# Antibody Fv variants against the saposin B-type domain of canine surfactant protein B

The binder covers a helical face near the start of the target sequence, a neighbouring tryptophan-bearing loop and the C-terminal tail. The target is the saposin B-type domain of pulmonary surfactant-associated protein B from Canis lupus familiaris, and the binder is an antibody Fv. All structures and binding effects described here are predicted by computation, and none is measured in a laboratory.

Target: QESKCQLCMFVTTQAGNHSEQATPQAIRQACLSSWLDRQKCEQFVEQHMPRLQTLASGGRDAHTTCQALGACRTTF

Starting design: VH: EVQLVQSGAEVKKPGESLKISCKGSGYIFPLYYIGWVRQMPGKGLEWMGIIMTLKGIIRYSPSFQGQVTISADKSITTAYLQWSSLKASDTAMYYCARWNLDPSDDSEHWGQGTLVTVSS VL: DIVMTQTPLSSPVTLGQPASISCRSSQSLVDRDGNTYLYWLQQRPGQPPRLLIYEASNRASGVPDRFSGSGAGTDFTLKISRVEAEDVGVYYCMQRSEKSQTFGGGTKVEIK

The predicted pose of the binder on its target:
Amino acid sequence: QESKCQLCMFVTTQAGNHSEQATPQAIRQACLSSWLDRQKCEQFVEQHMPRLQTLASGGRDAHTTCQALGACRTTF
Amino acid sequence: EVQLVQSGAEVKKPGESLKISCKGSGYIFPLYYIGWVRQMPGKGLEWMGIIMTLKGIIRYSPSFQGQVTISADKSITTAYLQWSSLKASDTAMYYCARWNLDPSDDSEHWGQGTLVTVSS
Amino acid sequence: DIVMTQTPLSSPVTLGQPASISCRSSQSLVDRDGNTYLYWLQQRPGQPPRLLIYEASNRASGVPDRFSGSGAGTDFTLKISRVEAEDVGVYYCMQRSEKSQTFGGGTKVEIK
Repeated sequence: QESKCQLCMFVTTQAGNHSEQATPQAIRQACLSSWLDRQKCEQFVEQHMPRLQTLASGGRDAHTTCQALGACRTTF
Repeated sequence: EVQLVQSGAEVKKPGESLKISCKGSGYIFPLYYIGWVRQMPGKGLEWMGIIMTLKGIIRYSPSFQGQVTISADKSITTAYLQWSSLKASDTAMYYCARWNLDPSDDSEHWGQGTLVTVSS
Repeated sequence: DIVMTQTPLSSPVTLGQPASISCRSSQSLVDRDGNTYLYWLQQRPGQPPRLLIYEASNRASGVPDRFSGSGAGTDFTLKISRVEAEDVGVYYCMQRSEKSQTFGGGTKVEIK
């Protein structure tokens, strides 16, 4: 089963492949991946969307974004 | 059911190349790291490196940087460990292990191992 | 790199008696949020390793309750309260961070 951390890392990594755009559309498009349960991914994304877009578009890498969102634990 | 199935044992001579594989099934492959671990005969475990299979981002142990190549092909859910020129000191058991992107859970799984024997 | 030192190297134990294995790290394994990235693995003869304990003290799924982990900071202990024949093997501590993994040298548990 996908964890919040795994979903966050996947969608931010996929959206970041387009470099400068962290639009809601790009983030939602990551949930179209055949790898993911689309319903679980879309639920996660919609639950967190305003904050997720803000953090992902701020020049942060996926780990930093997902830690700031609270989806991933700090590992330092 | 999570499975990591490694390619079969290899008997090689020094100077030959080799690529061994680790095929994952029963889980969502790009959501996990695959790590490679060496165990020399009668010795302990040594971390060789980890690959984030989604983007192919690799982190090598300093001892193995430049000595091996780690790669993955997510279309067939398979990770690889590769030598361009084997040495007798590469004789060992090689394990792949699935590592969680979330470090706080117990979802680690190990392959059965691939014995590589390098002798002249 | 974080160095992991295990003692003893070998632990011959009478069946049914306890065993205790020590692991010391060269730097603290507790992060700012209180997470501990110390793990214990078991390797039975001829088998791949398997996870026993994660985050110092949590038993992995399917691990008997005779196995317990404890410790904090740099000093950690794995205990087997009553060693059984199936517990023969080599035990490794491991630190598992996002950036690297380091194993201890291993402790062989055997029946005397």

Numbering runs sequentially along each chain and follows no antibody scheme. At the outset, the heavy chain lies across the target helix around Gln6, Met9, Phe10 and Thr13 and reaches target Trp35, while the light chain mainly meets the target tail at Arg73, Thr74 and Phe76. Each round modifies the template, meaning the best design so far, and is compared with it.

Round 1. Heavy p.Pro30Ala replaces a CDR-H1 proline that rests against target Phe10 and Trp35. As a result of the substitution, predicted affinity decreases sharply, and the template is kept. The variant has no reliable bound structure to inspect. Proline probably offers the aromatic rings a compact nonpolar surface while restraining the loop backbone, and alanine does less of both.

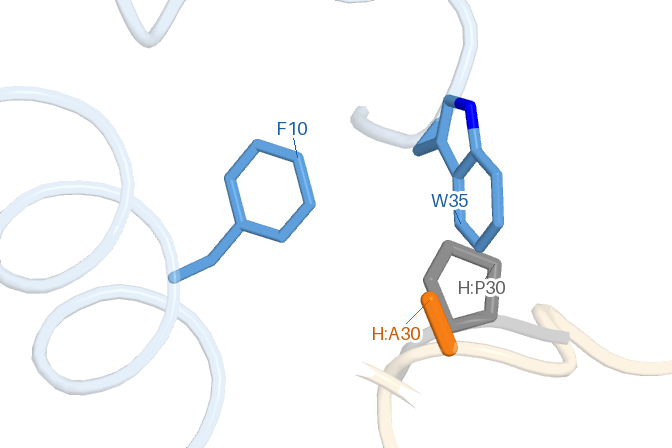
Heavy p.Pro30Ala is shown with the old side chain in gray, the new one in orange, and target Phe10 and Trp35 in blue. Here and below, any dashes link polar atoms that lie close in one sampled model; the text follows the consensus of the predictions, so the two can differ.

Round 2. Heavy p.Pro30Val puts a branched side chain in place of the same proline, next to target Phe10 and Trp35. Owing to this change, the modelled complex weakens, and valine is not adopted. Its contacts cannot be assigned with confidence. The penalty is smaller than with alanine, which suggests that nonpolar bulk makes up for part of the loss but cannot replace the ring.

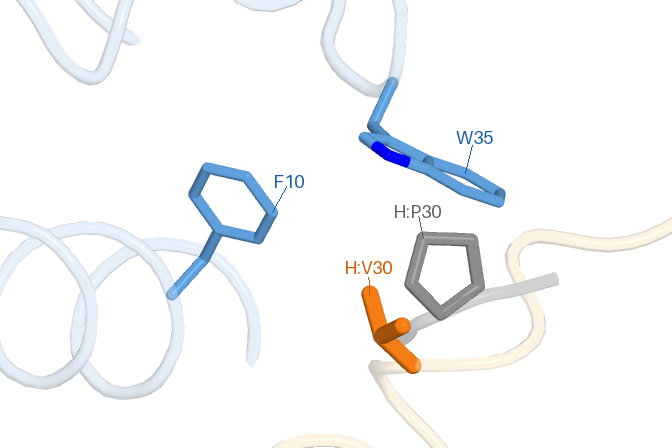
Heavy p.Pro30Val is shown beside target Phe10 and Trp35.

Round 3. Heavy p.Met52Tyr changes a CDR-H2 methionine that only grazes target Met9 and Thr13. It seems from the prediction that this variant binds far more strongly than the template, which it now replaces. Heavy Tyr52 lies against both residues and hydrogen bonds to the backbone of target Phe10. Among the accompanying shifts, heavy Lys55 trades a hydrogen bond with target Asn17 for contact with target Gln14. The rigid ring likely fills space along the helix that flexible methionine leaves open, with the hydroxyl adding a polar anchor.

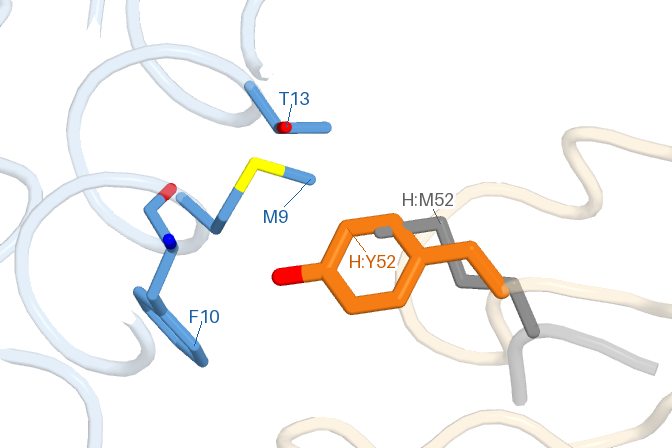
Heavy p.Met52Tyr is shown with target Met9, Phe10 and Thr13.

Round 4. Heavy p.Tyr32Gly removes a CDR-H1 side chain in marginal contact with target Gln6. If the binder undergoes this substitution, its complex is expected to form far less readily, so tyrosine stays. No dependable bound arrangement emerges. So faint a contact does not explain the loss; the ring may support the loop's shape, which glycine would loosen.

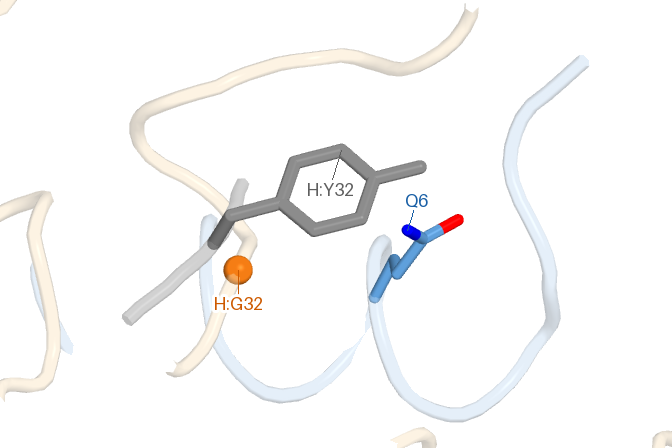
Heavy p.Tyr32Gly is shown near target Gln6.

Round 5. Heavy p.Leu54Ala + p.Ile57Leu alters CDR-H2, where the leucine covers target Phe10, Thr13 and Gln14 and the isoleucine just brushes target Thr13. According to the structural model, the pair leaves binding essentially unaffected, and the template stands. Heavy Ala54 still touches target Phe10 and forms a backbone hydrogen bond to target Gln14, while heavy Leu57 remains peripheral. The hydrogen bond to target Gln6 passes from the backbone of heavy Leu31 to heavy Tyr32. Gains may offset lost packing, though the two substitutions cannot be judged separately.

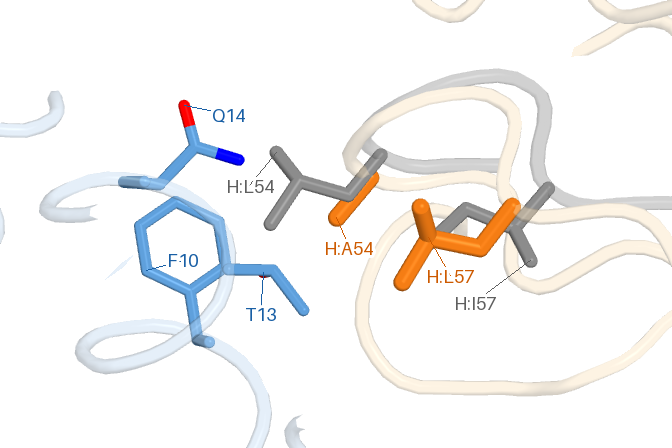
Heavy p.Leu54Ala + p.Ile57Leu is shown with target Phe10, Thr13 and Gln14.

Round 6. Light p.Ser28Tyr enlarges a CDR-L1 residue that scarcely reaches target Phe76. Relative to the template, it is predicted to be neutral for binding and is not carried forward. The tyrosine finds no lasting contact. Elsewhere, light Glu98 gains a hydrogen bond to target Gln67 and light Leu29 leaves target Phe76, among other exchanges. The added ring probably points away from the interface.

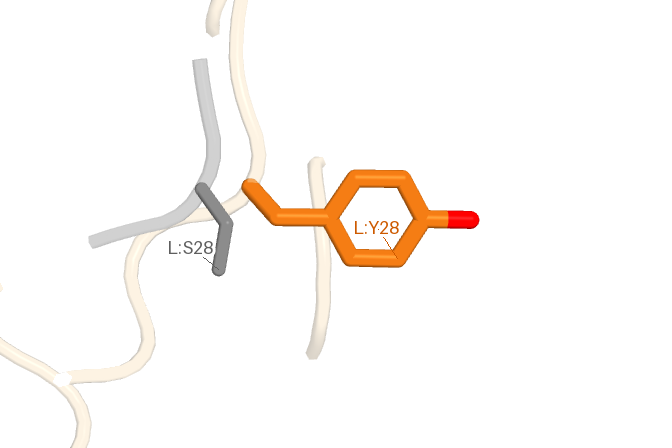
Light p.Ser28Tyr is shown with no target residue near enough to draw.

Round 7. Heavy p.Arg59Lys + p.Asp105Glu makes charge-preserving changes in CDR-H2 and CDR-H3, at residues without persistent target contact. As a result of the pair, computed affinity increases, and both enter the template. Neither new side chain settles on the target, so contacts do not explain the gain. An indirect effect on loop conformation is possible, but neither substitution can be credited alone.

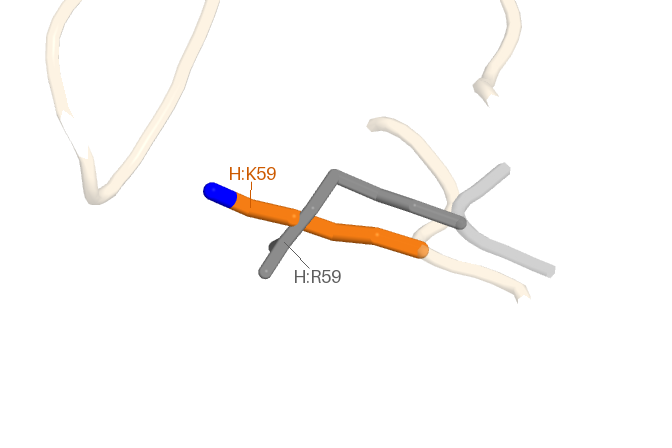
Heavy p.Arg59Lys is shown with no target residue within drawing distance.

Round 8. Heavy p.Leu101Val shortens a CDR-H3 side chain lying against target Cys5 and Met9. Owing to this substitution, the predicted complex strengthens, and the variant becomes the template. Heavy Val101 now meets target Gln6 and Met9. Heavy Tyr52 gains a hydrogen bond to the backbone of target Met9, and heavy Ser104 touches and hydrogen bonds to target Arg73. Branching at the beta carbon, next to the backbone, may seat the loop more snugly on the helix.

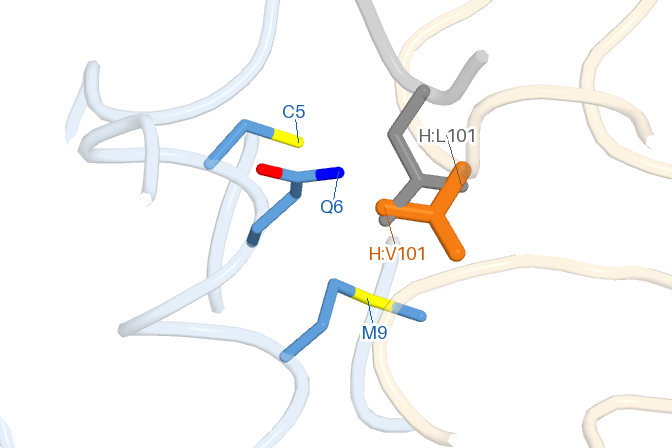
Heavy p.Leu101Val is shown with target Cys5, Gln6 and Met9.

Round 9. Heavy p.Leu31Asp + p.Asn100Glu introduces acids into CDR-H1 and CDR-H3. The leucine contacts target Glu2, Gln6 and Phe10 and hydrogen bonds through its backbone to that glutamine, which the asparagine only skims. It seems that the variant binds far less strongly than the template in the model, and it is set aside. Its placement is uncertain. Aspartate would put charge beside target Phe10 and the like-charged Glu2, a plausible penalty, although the new glutamate may also contribute.

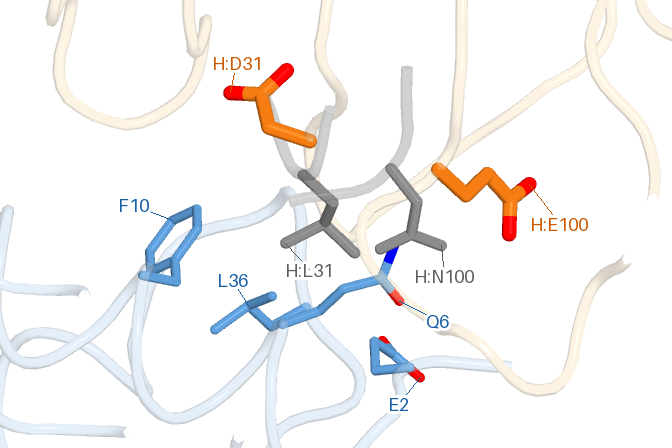
Heavy p.Leu31Asp + p.Asn100Glu is overlaid on the earlier design's pose, with target Glu2, Gln6, Phe10 and Leu36.

Round 10. Heavy p.Ile28Phe + light p.Glu55Gln changes a CDR-H1 isoleucine touching target Glu2 and Trp35, and a CDR-L2 glutamate salt-bridged to target Arg73. If the binder undergoes both, its complex is predicted to form much less readily, and neither is kept. The model cannot place this variant reliably. Neutral glutamine cannot form the salt bridge, and phenylalanine may crowd target Trp35; either or both could be responsible.

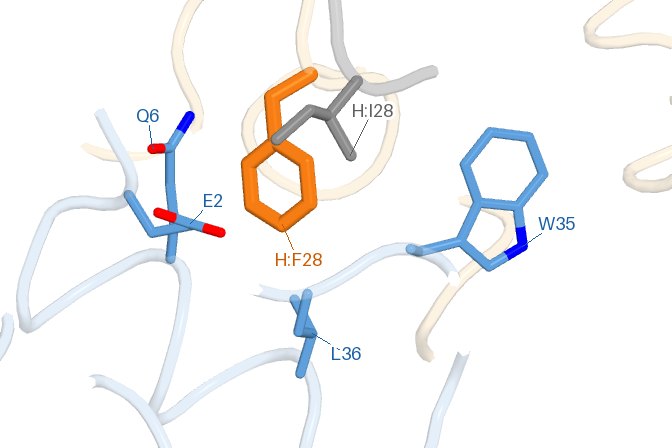
Heavy p.Ile28Phe is overlaid on the earlier design's pose, with target Glu2, Gln6, Trp35 and Leu36.

Round 11. Light p.Leu29Ile reshapes a CDR-L1 side chain that sits against target Phe76 in the template. According to the structural model, it leaves binding about the same, so leucine remains. Isoleucine keeps the contact, suggesting that this aromatic ring accepts either aliphatic shape.

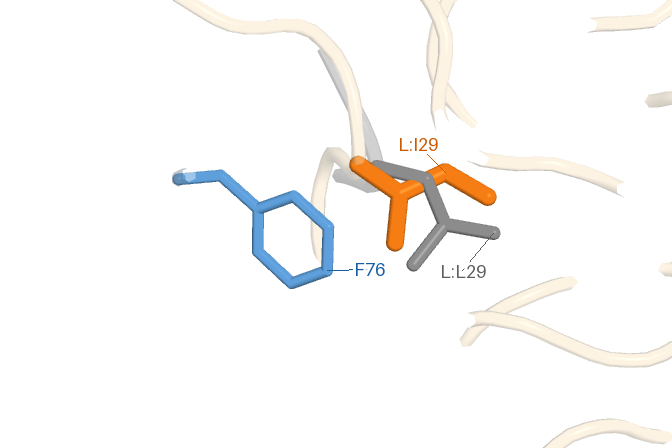
Light p.Leu29Ile is shown beside target Phe76.

Round 12. Light p.Asn35Glu replaces a CDR-L1 asparagine that lies along target Arg73 and hydrogen bonds to it. In the prediction, the substitution is likely neutral for binding relative to the template, which is retained. Light Glu35 keeps the packing and forms a salt bridge with the arginine, while heavy Ser104 loses its hydrogen bond there. The charge pair may merely repay the lost bonds and the cost of stripping water from a carboxylate.

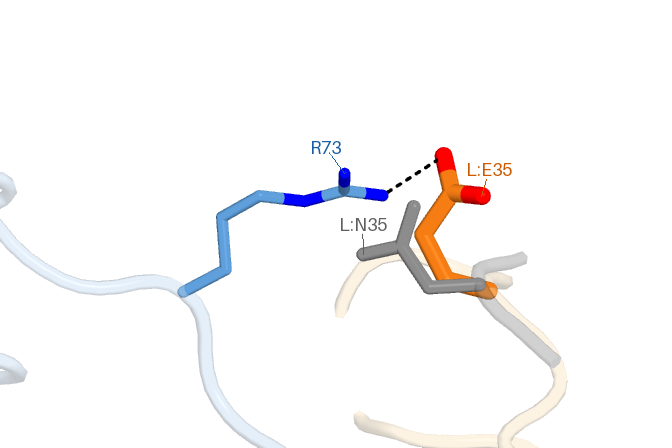
Light p.Asn35Glu is shown with target Arg73.

Round 13. Heavy p.Tyr32Val replaces the CDR-H1 tyrosine, which in the current template hydrogen bonds to target Gln6. As a result, modelled affinity decreases steeply, and the template is unchanged. There is no trustworthy structure from which to read new contacts. Valine lacks both hydroxyl and ring, and together with the glycine result this suggests that modest nonpolar bulk is not enough here.

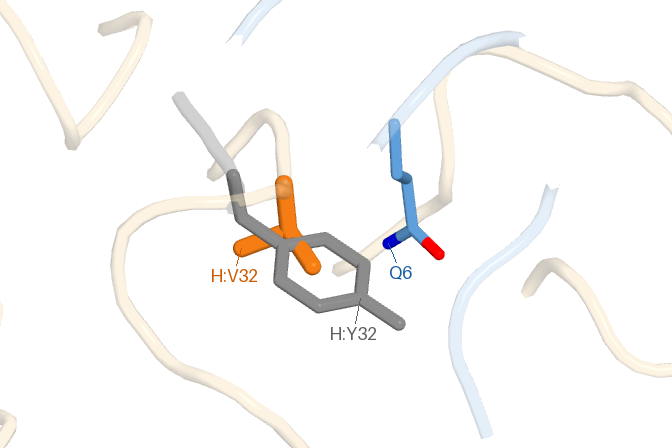
Heavy p.Tyr32Val is shown near target Gln6.

Round 14. Heavy p.Val101Ile adds a carbon to the CDR-H3 residue touching target Gln6 and Met9. With this change, the predicted complex stays about as stable as before, and valine is kept. Isoleucine holds on to target Met9 alone, and hydrogen bonds disappear between heavy Ser104 and target Arg73 and between light Tyr37 and the backbone of target Thr74. Since isoleucine is as large as leucine yet fares like valine, beta branching appears to matter more than size.

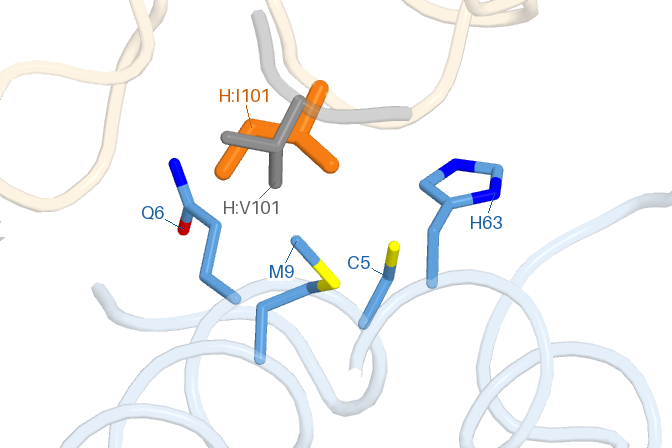
Heavy p.Val101Ile is shown with target Cys5, Gln6, Met9 and His63.

Round 15. Heavy p.Tyr32Asp puts a short acid in place of the tyrosine hydrogen bonded to target Gln6. It seems from the computation that this variant binds far less strongly than the template, and it is dropped. Aspartate also bonds to target Gln6, but heavy Pro30 parts from target Phe10, heavy Val101 parts from target Met9, and heavy Tyr52 loses its bond to that methionine's backbone. A hydrogen bond alone thus appears insufficient, and the ring probably organizes the surrounding loops.

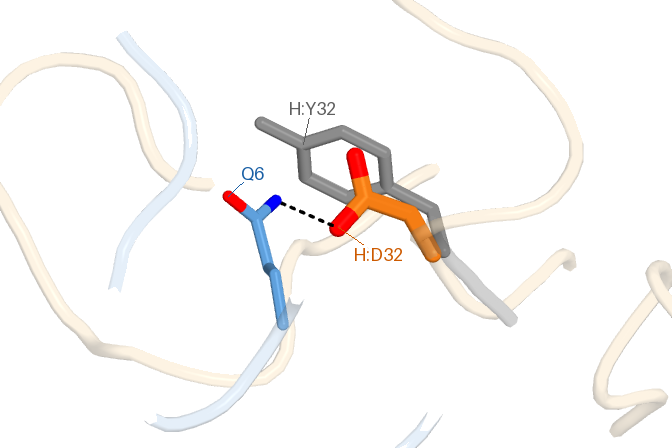
Heavy p.Tyr32Asp is shown with target Gln6.

Round 16. Heavy p.Leu54Thr places a smaller, polar residue where the CDR-H2 leucine covers target Phe10, Thr13 and Gln14. If the binder undergoes this substitution, its complex is expected to form about as readily, and the template stands. Threonine reaches the same residues, while heavy Leu31 picks up target Leu36 and heavy Lys55 releases target Gln14. This partly polar stretch of helix apparently does not require a large hydrophobic partner.

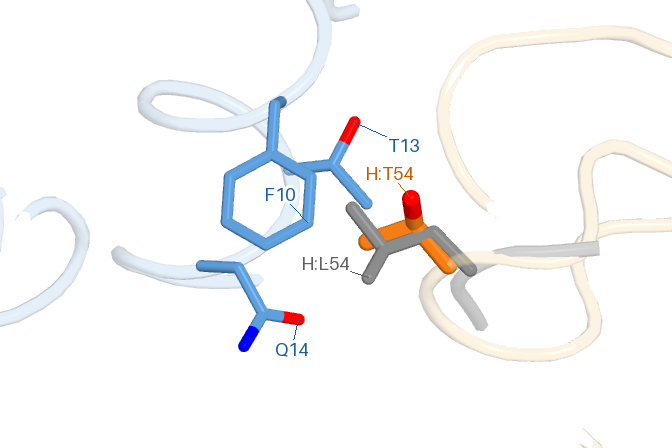
Heavy p.Leu54Thr is shown with target Phe10, Thr13 and Gln14.

Round 17. Heavy p.Tyr52Ala + p.Ser104Phe removes a ring from CDR-H2 and adds one to CDR-H3. The tyrosine rests on target Met9 and Thr13 and hydrogen bonds to the target backbone at Met9 and Phe10; the serine touches and hydrogen bonds to target Arg73. According to the structural model, the pair decreases binding, and it is not adopted. Heavy Ala52 makes no sustained contact, while heavy Phe104 leans on the arginine without a hydrogen bond. Losing tyrosine is a plausible cause given round 3, but its share is not isolated.

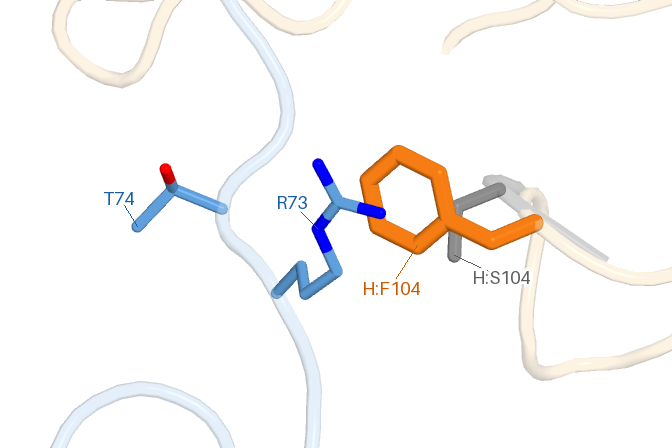
Heavy p.Ser104Phe is shown with target Arg73 and Thr74.

The best design overall is the template from round 8, carrying heavy p.Met52Tyr + p.Arg59Lys + p.Leu101Val + p.Asp105Glu with an unchanged light chain. It is predicted to bind far better than the starting design, and its interface is modelled with confidence.

Final design: VH: EVQLVQSGAEVKKPGESLKISCKGSGYIFPLYYIGWVRQMPGKGLEWMGIIYTLKGIIKYSPSFQGQVTISADKSITTAYLQWSSLKASDTAMYYCARWNVDPSEDSEHWGQGTLVTVSS VL: DIVMTQTPLSSPVTLGQPASISCRSSQSLVDRDGNTYLYWLQQRPGQPPRLLIYEASNRASGVPDRFSGSGAGTDFTLKISRVEAEDVGVYYCMQRSEKSQTFGGGTKVEIK

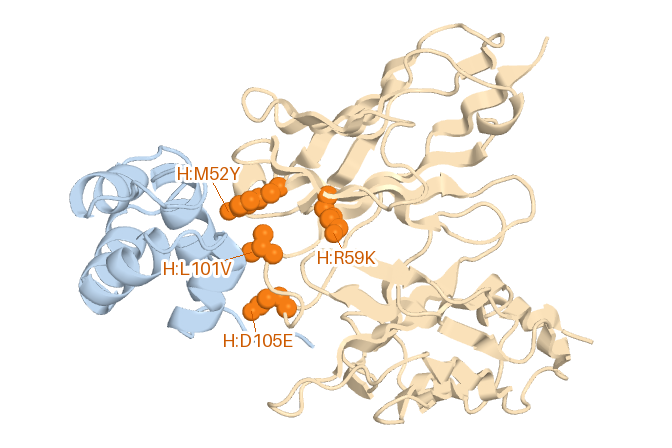
The whole final complex is shown with the target in pale blue, the binder in pale orange and the side chains that differ from the start as orange spheres.

Against this target, the predictions favor a heavy chain fitted closely to the helix and the Trp35 loop, with proline at heavy 30, tyrosines at heavy 32 and 52, and a beta-branched valine or isoleucine at heavy 101. On the evidence of paired substitutions only, they also favor keeping aliphatic heavy Ile28 and Leu31, neutral heavy Asn100 and acidic light Glu55 opposite target Arg73, and taking heavy Lys59 and Glu105 together. Heavy 54 and light 28, 29 and 35 tolerate the alternatives tried without predicted gain. The changes to avoid are removing the rings at heavy 30, 32 or 52 and, less certainly, introducing acids near target Gln6 and Phe10 or giving up the salt bridge to target Arg73.